Student: The target is a bacterial carboxypeptidase regulatory-like domain-containing protein.

Target sequence: MSIPSATRLRPARRATRFLFAPLALALIVPGCSDDGLGDRYKVSGTVTYKDKPVSSGSIQFYPAGGGGPDQRGATGVITDGSYTLSTQGNDDGAFPGDYVVAITARKPDMGEAKANAEKIGGLYRQEDVAKAYKKASSDIPTKYESPESGGLKAKVEAKSNTIDFTLTD

Starting nanobody, numbered sequentially along the chain: QVQLVESGGGLVRPGGSLRLSCAASGSTISFNVMGWYRQAPGKQRELVARIITEDLSEYADSVKGRFTISRDNAKNAVYLQMNSLKPEDTAVYYCNAIHYGDTDLEYWGQGTQVTVSS

Co-folded model of the target and the binder:
């Protein structure tokens, strides 16, 4: 068993007044961040395949070019065909720039893992869980799982972004 | 580089409650499995609870009915609500997160102390 990580506090947040205006209805707050990473902008959207929403999955935005030191990727969870992106968490969106995108929509079948756990009267075995994830069938064409093979691209602008993906065979 | 940061530990009387939090920072990794383990002095680390899929969680028998695990995927965070705490729950609690992909990645936090004492 390997324990490769260490606990660290993230850089201190810079204080900002996002909620001073009670009438700031659908306004996008300025891209202020207290984590020292610079301005990120909201990104949300939908993912569909064969005219149906992708019910569950993950989406990753990889910077397409040689961005500067503050060009980091962003990720989101797809729920009922919708996603929002985080770079640092908290739905903080992504840095402006060009991205290549990967999407994964696999749902592991834990039936075998459950049966094995029941035989030993105990908890799920890690290797059975891992096996179930590795063999899970995809709800979408698997070419989309790698930014190098799926051909998905996105441009994030310095504003609120809605970016939808329609996946095809 | 991914960092798992635990918080919410502390000293509490028997019967009390604590809520542990663990956030993954510095990463765009989407984790498949997230959970909590604990280690009491002189004992081996043991699973407390983990989320195996979005629809499947499991618990050690010693904590069932008292502890609840949950996660917030947008924040890359996992939580452990611990109710009806007992002295035998005293341990260092570790956050664990696993990504299954072309390369499997597993991360551990440094732990947070929970002490249940009069």
């Amino acid at each position: 068993m390997s324990i490769p990580s260490a606990t660290r506090l993230r850089p201190a947040r810079r204080a900002t007044r996002f909620l001073f205006a009670p009438l700031a209805l659908a306004l996008i707050v300025p891209g202020c961040s207290d984590d020292g990473l610079g301005d990120r902008y909201k990104v949300s959207g939908t993912v569909t395949y064969k005219d149906k929403p992708v019910s569950s999955g993950s989406i990753q935005f990889y910077p397409a070019g040689g961005g500067g030191p503050d060009q980091r990727g962003a990720t989101g969870v797809i729920t009922d065909g919708s996603y929002t992106l985080s770079t640092q968490g908290n739905d903080d969106g992504a840095f402006p720039g060009d991205y290549v995108v990967a999407i994964t929509a696999r749902k592991p079948d834990m039936g075998e893992a459950k049966a094995n756990a029941e035989k030993i009267g105990g908890l799920y075995r890690q290797e059975d869980v891992a096996k179930a994830y590795k063999k899970a069938s995809s709800d979408i064409p698997t070419k989309y799982e790698s930014p190098e093979s799926g051909g998905l691209k996105a441009k994030v602008e310095a504003k609120s972004n809605t970016i939808d993906f329609t996946l095809t065979d | 580089q991914v960092q798992l940061v635990e918080s919410g530990g502390g000293l509490v009387r028997p019967g009390g409650s604590l809520r542990l939090s663990c956030a993954a920072s510095g990463s765009t990794i989407s984790f498949n499995v997230m959970g909590w383990y604990r280690q009491a002095p002189g004992k081996q680390r043991e699973l407390v609870a983990r989320i195996i899929t979005e629809d499947l969680s499991e618990y050690a028998d010693s904590v069932k009915g008292r502890f609840t695990i949950s996660r917030d995927n947008a924040k890359n965070a996992v939580y452990l609500q611990m109710n009806s705490l007992k002295p035998e729950d005293t341990a260092v609690y570790y956050c664990n997160a696993i990504h299954y992909g072309d390369t499997d990645l597993e991360y551990w936090g440094q732990g947070t102390q929970v002490t249940v004492s009069s």

Tutor: All the structures and binding effects we discuss are computed predictions, not measurements.

Student: How does Glu58Leu/Tyr100Thr compare with the starting nanobody in predicted affinity?

Tutor: The binder's Glu58, in CDR2, lies against target Leu123 and Tyr124 and hydrogen-bonds to the Tyr124 backbone. Tyr100, in CDR3, rests on the target's helical Ala130 and Tyr133. The variant is predicted to fall far short, with no reliable bound arrangement. Losing either the hydrogen bond or the aromatic ring could be responsible. The starting design remains the current lead.

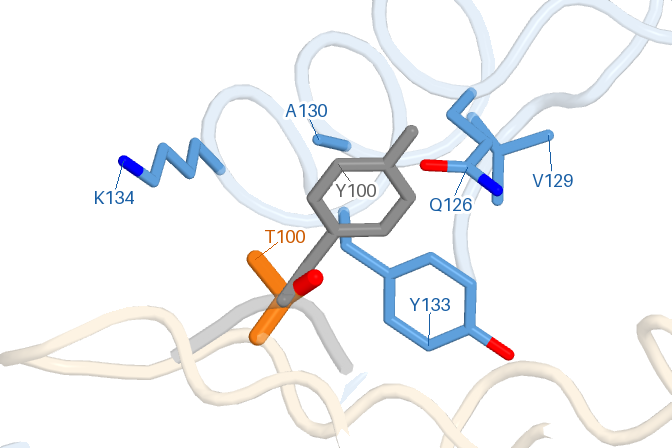
Tyr100Thr is shown near target Ala130 and Tyr133, with the old side chain gray, the new one orange and target residues blue. Here and below, any dashes link polar atoms that lie close in one sampled model; some don't hold up in repeat predictions, and the text doesn't count them.

Student: Does Gly26Ile/Ile52Trp/Tyr100Met damage the interface?

Tutor: Besides Tyr100, this replaces CDR1's Gly26, whose backbone bonds to target Arg72, and CDR2's Ile52, nestled against target Met110, Tyr124 and Val129. Predicted binding suffers badly, and no dependable pose emerges. Tryptophan may be too bulky there, but no substitution can be blamed individually.

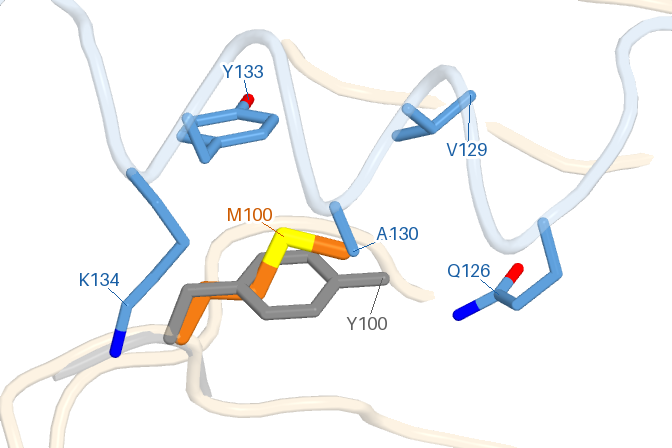
Tyr100Met is shown beside target Val129, Ala130 and Tyr133.

Student: How does Thr28Leu/Asp104Glu affect the bound state?

Tutor: Thr28, in CDR1, contacts target Gly73, Ala74 and Thr75, while CDR3's Asp104 forms a salt bridge with target Lys134. Modelled stability is about the same, so neither substitution is kept. The binder shifts, bringing Leu28 to target Tyr62, Pro147 and Glu148, and Glu104 preserves the bridge. The new contacts may simply offset those lost.

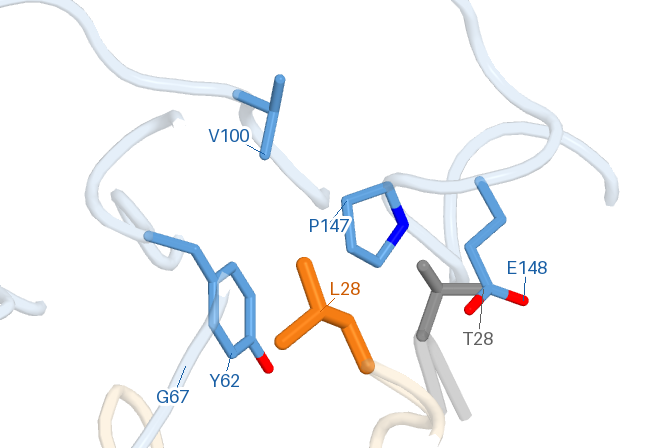
Thr28Leu is shown with target Tyr62, Pro147 and Glu148.

Student: Is Ser30Arg/Thr103Glu predicted to be stronger or weaker than the current lead?

Tutor: Ser30, in CDR1, only grazes target Ser58, Gln60 and Thr75, and CDR3's Thr103 has no lasting contact. The variant is expected to bind equivalently and is set aside. Arg30 hydrogen-bonds to target Ser58 in a shifted pose, apparently without net benefit, and Glu103 finds no partner.

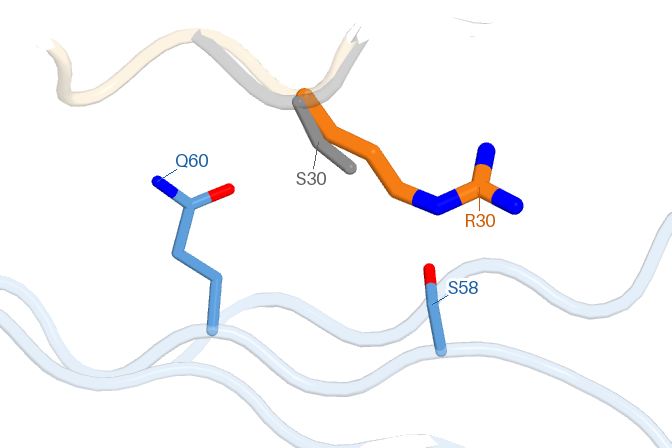
Ser30Arg is shown beside target Ser58 and Gln60.

Student: How does Glu54Trp/Tyr100Lys/Asp102Tyr compare with the current lead?

Tutor: Tyr100 sits on the target helix, whereas CDR2's Glu54 and CDR3's Asp102 merely brush target Ser56 and Lys134, respectively. Predicted affinity falls short. In an altered pose, Trp54 meets target Val77, and Tyr102 reaches the target stretch from Glu145 to Glu148. Lys100 retains target Tyr133 but loses Ala130, and the binder's Asp104 salt bridge disappears. The additions seemingly cannot make up for a looser hold on the helix.

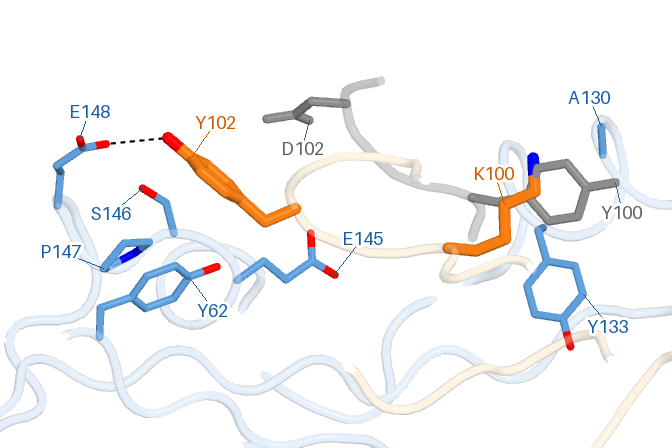
Tyr100Lys/Asp102Tyr is shown with target Ala130, Tyr133 and Glu145 through Glu148.

Student: Does Arg50Tyr/Tyr107Phe harm the interface?

Tutor: Arg50, in CDR2, hydrogen-bonds to the backbone of target Tyr124, and CDR3's Tyr107 hardly reaches target Ser5. Binding is predicted to suffer greatly, leaving no convincing pose. Losing arginine's long hydrogen-bond donor is the likelier cause, though this variant does not isolate it.

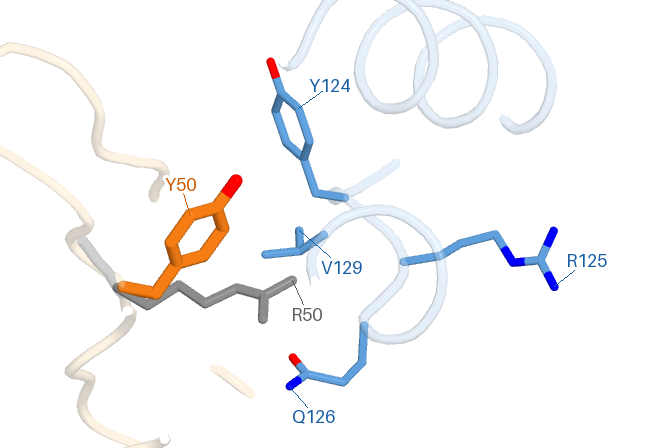
Arg50Tyr is shown near target Tyr124, Arg125 and Gln126.

Student: What does Asn32Tyr/Thr53Val/Ile98Ser do to the bound state?

Tutor: CDR1's Asn32 touches target Tyr133 and bonds to it through the backbone. CDR2's Thr53 contacts target Met110, and CDR3's Ile98 skims target Gln126. The modelled complex is strongly destabilised. Val53 adds target Pro108, but Tyr32 has no stable contact, and the repositioned CDR3 loses its contacts with target Ala130 and Lys134. Again, disengagement from the helix may be the cost.

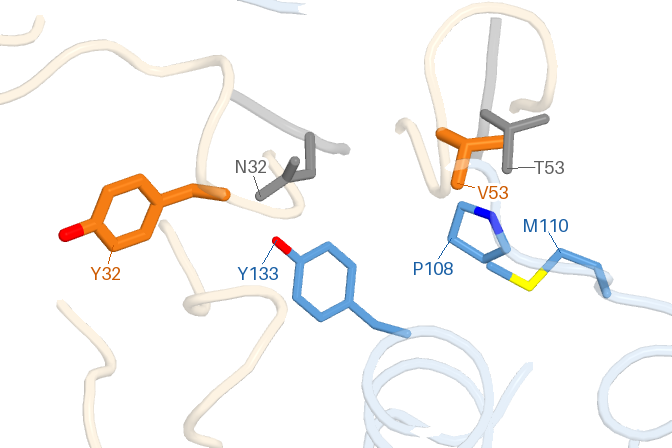
Asn32Tyr/Thr53Val is shown with target Pro108, Met110 and Tyr133.

Student: Should we expect Glu54Arg/Tyr100Arg/Asp104Gly to be a stronger binder or a weaker one?

Tutor: It replaces the marginal Glu54, the Tyr100 ring on the target helix and the salt-bridging Asp104. The prediction is a far weaker binder, without a trustworthy pose. Lost aromatic packing and extra positive charge near target Lys134 are both plausible reasons.

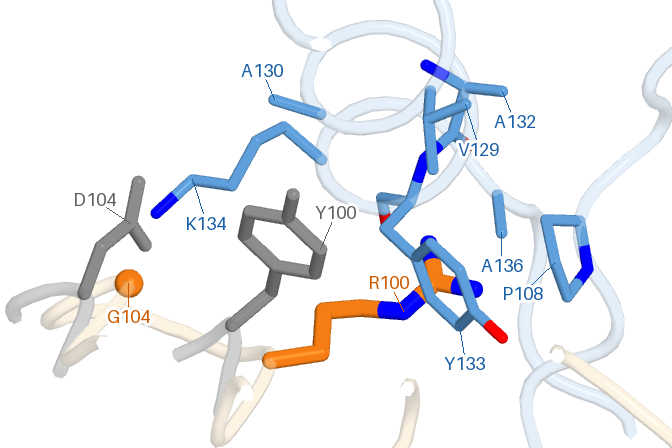
Tyr100Arg/Asp104Gly is shown beside target Ala130, Tyr133 and Lys134.

Student: How does Ser30Ile/Leu56Val compare in predicted affinity?

Tutor: Ser30 makes only glancing contacts, and CDR2's Leu56 leans on target Met110 and Tyr124. The variant is predicted to outperform the starting design and becomes the current lead. Ile30 spreads over target Ser58, Thr75, Gly76 and Val77, while Val56 keeps only Tyr124. A branched hydrophobic side chain probably covers these strands better than serine, although the two substitutions are not separated.

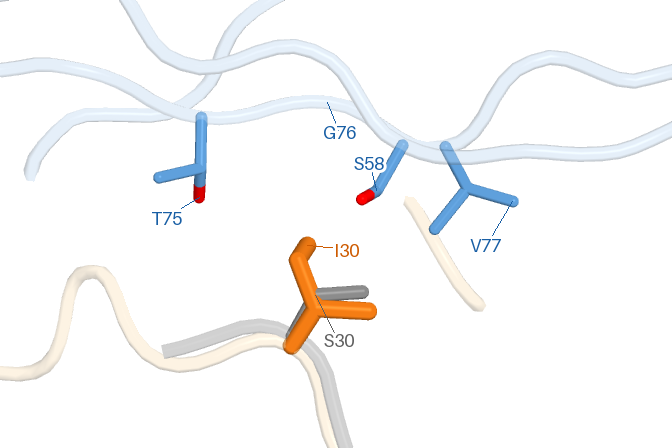
Ser30Ile is shown with target Ser58, Thr75, Gly76 and Val77.

Student: Does adding Glu58Asp/Asp102Arg/Thr103Ile damage that interface?

Tutor: The binder's Glu58 engages target Leu123 and Tyr124, while Asp102 and Thr103 have no regular partners. No, predicted binding holds, and the current lead stays. The shorter Asp58 keeps both the packing and the bond to the target backbone, suggesting that either acid serves. Arg102 and Ile103 remain unengaged.

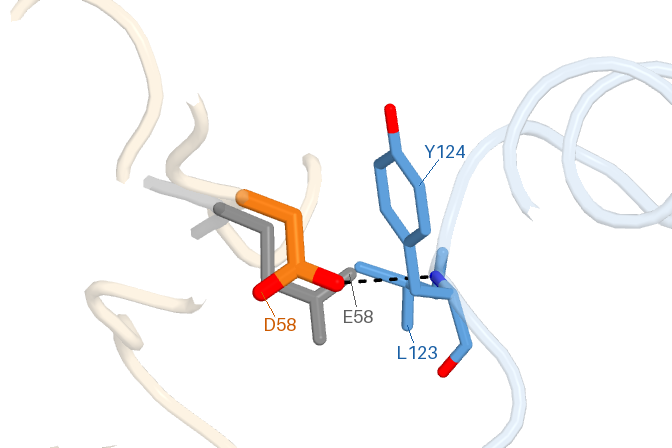
Glu58Asp is shown beside target Leu123 and Tyr124.

Student: How would you characterise the effect of Ser27Thr/Asn32Ile on the bound state?

Tutor: In CDR1, Ser27 lightly touches target Thr87 and Gln88, and Asn32 rests against target Tyr133. The computed complex is destabilised. Thr27 has no persistent contact, and Ile32 scarcely reaches Tyr133. As the binder moves, its Val33 meets that tyrosine, but Ile30 leaves target Ser58, so CDR1 may be less well seated.

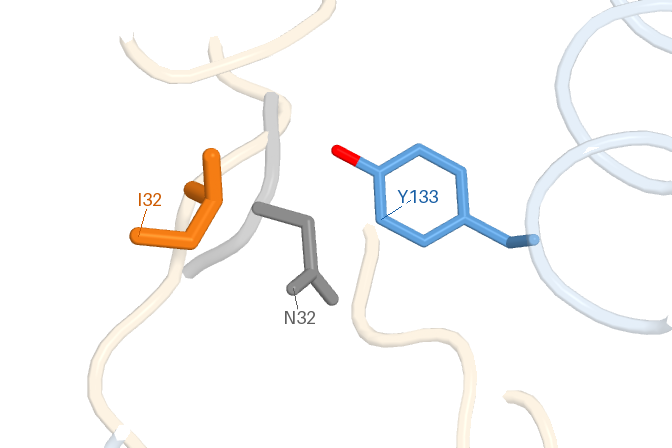
Asn32Ile is shown next to target Tyr133.

Student: Is Gly26Arg/Tyr59Gln/Asp104Asn modelled as stronger or weaker?

Tutor: Gly26 now grazes target Gln88, CDR2's Tyr59 grazes target Leu123, and Asp104 pairs with target Lys134. Predicted binding is about equal, so the current lead stands. Arg26 hydrogen-bonds to Gln88 but approaches the target's similarly charged Arg72. Asn104 loses the salt bridge, while binder Val56 and Tyr100 gain packing. The bridge therefore looks replaceable.

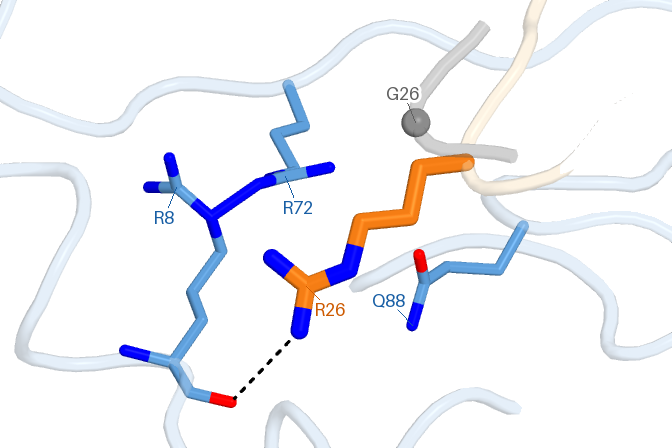
Gly26Arg is shown with target Arg8, Arg72 and Gln88.

Student: How does Glu58Asp/Asp102Arg alone compare with the current lead?

Tutor: As before, Glu58 holds the target loop at Leu123 and Tyr124, and Asp102 is free. Computed affinity matches closely, and the pair is not adopted. Asp58 reproduces glutamate's contacts and Arg102 adds none, which probably explains the tie.

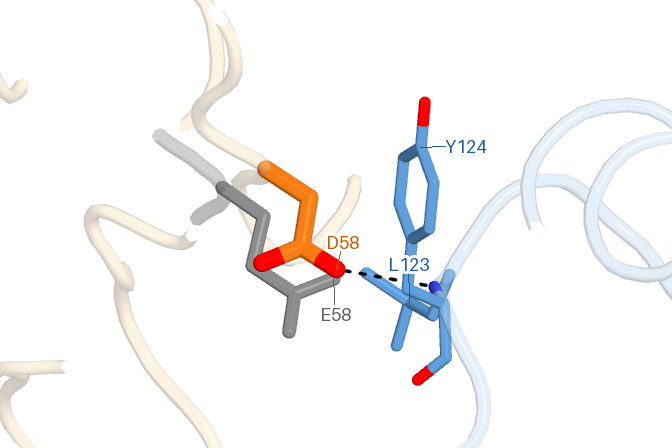
Glu58Asp is shown against target Leu123 and Tyr124.

Student: Does Asn32Met/Glu58Asp/Asp102Arg damage the interface?

Tutor: This takes the same pair and also replaces Asn32, which lies against target Tyr133. No, predicted binding benefits greatly, and all three substitutions enter the current lead. Since the pair alone is neutral, Asn32Met makes the difference, at least in their company.

Yet Met32 has no consistent target contact. The binder shifts so that its Gly26 backbone bonds to target Gln60, and Thr28 both touches and hydrogen-bonds to target Ser58. Binder Asp58 keeps its contacts, while Ile30, Ile52 and Thr53 each give something up. Methionine may help reseat CDR1 on the strands, but the contacts do not explain why it succeeds where the isoleucine and tyrosine variants fall back.

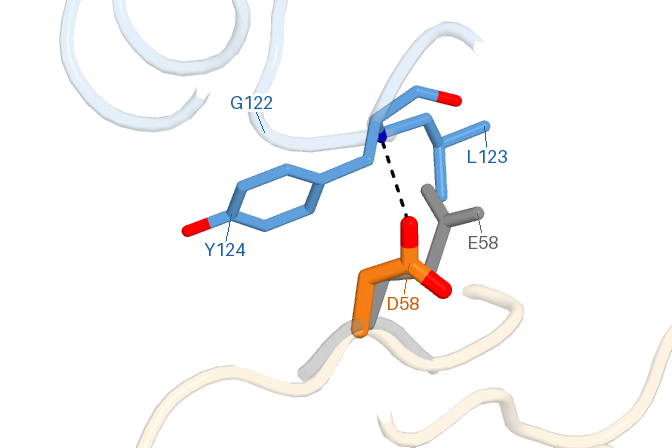
Glu58Asp is shown with target Gly122, Leu123 and Tyr124.

Student: What is the impact of Val33Tyr/His99Thr on the bound state?

Tutor: CDR1's Val33 just reaches target Gln126 and Val129. CDR3's His99 lies on target Tyr133, and its backbone bonds to Gln126. The modelled complex is severely destabilised, with no credible pose. Tyrosine may crowd the helix, or threonine may fail to replace the histidine ring.

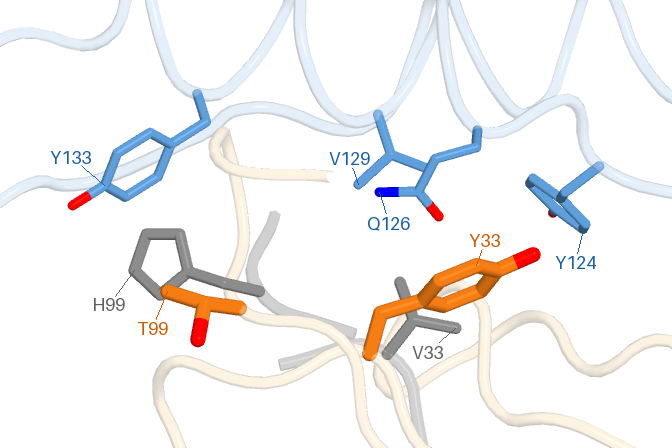
Val33Tyr/His99Thr is shown near target Gln126, Val129 and Tyr133.

Student: Is Thr28Ser/Ile98Val/Gly101Ala predicted to bind more strongly or more weakly?

Tutor: Thr28 now bonds to target Ser58 and also covers Gly76 and Val77, while binder Ile98 and Gly101 skirt the target helix. Much more weakly, the prediction says, and no pose is well defined. Small as these substitutions are, losing threonine's methyl group could loosen strand packing, and replacing glycine could restrict CDR3. The cause remains unresolved.

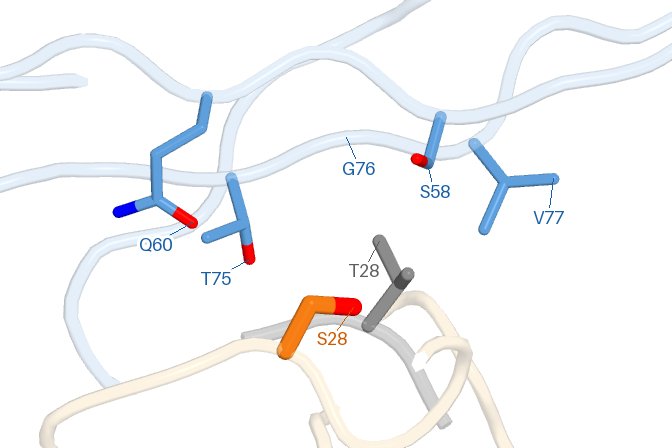
Thr28Ser is shown with target Ser58, Gly76 and Val77.

Student: Which design comes out best overall?

Tutor: The one carrying Ser30Ile/Asn32Met/Leu56Val/Glu58Asp/Asp102Arg. It is predicted to bind far better than the start, and its interface is modelled with confidence.

Final sequence: QVQLVESGGGLVRPGGSLRLSCAASGSTIIFMVMGWYRQAPGKQRELVARIITEDVSDYADSVKGRFTISRDNAKNAVYLQMNSLKPEDTAVYYCNAIHYGRTDLEYWGQGTQVTVSS

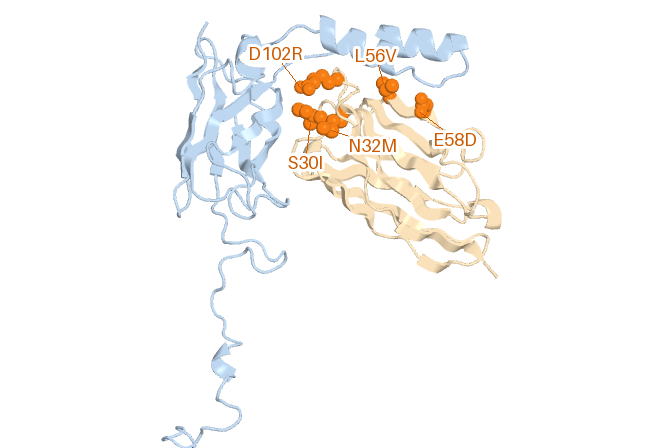
The final complex shows the target in pale blue, the binder in pale orange and the substituted side chains as orange spheres.

Student: So what does this target want from a binder?

Tutor: The predictions favor covering its strands, its loop around Tyr124 and the adjoining helix together. On the strands around target Ser58 and Val77, they favor binder Thr28, which both packs and hydrogen-bonds, and a hydrophobic Ile30. Binder Phe31 spans target Ser58, Thr104, Arg106 and Tyr133, and methionine is preferred at position 32, apparently for an indirect effect.

At the loop, they favor binder Arg50 and an acid at 58 bonding to the target backbone, with aliphatic side chains at 52 and 56. Along the helix, they favor the rings of binder His99 and Tyr100 against target Tyr133. Binder positions 102 to 104 tolerate several changes of charge.

The predictions argue against replacing binder Arg50, His99 or Tyr100, putting large aromatics at 33 or 52, or assuming that conservative substitutions are safe, although each warning comes from variants with several substitutions.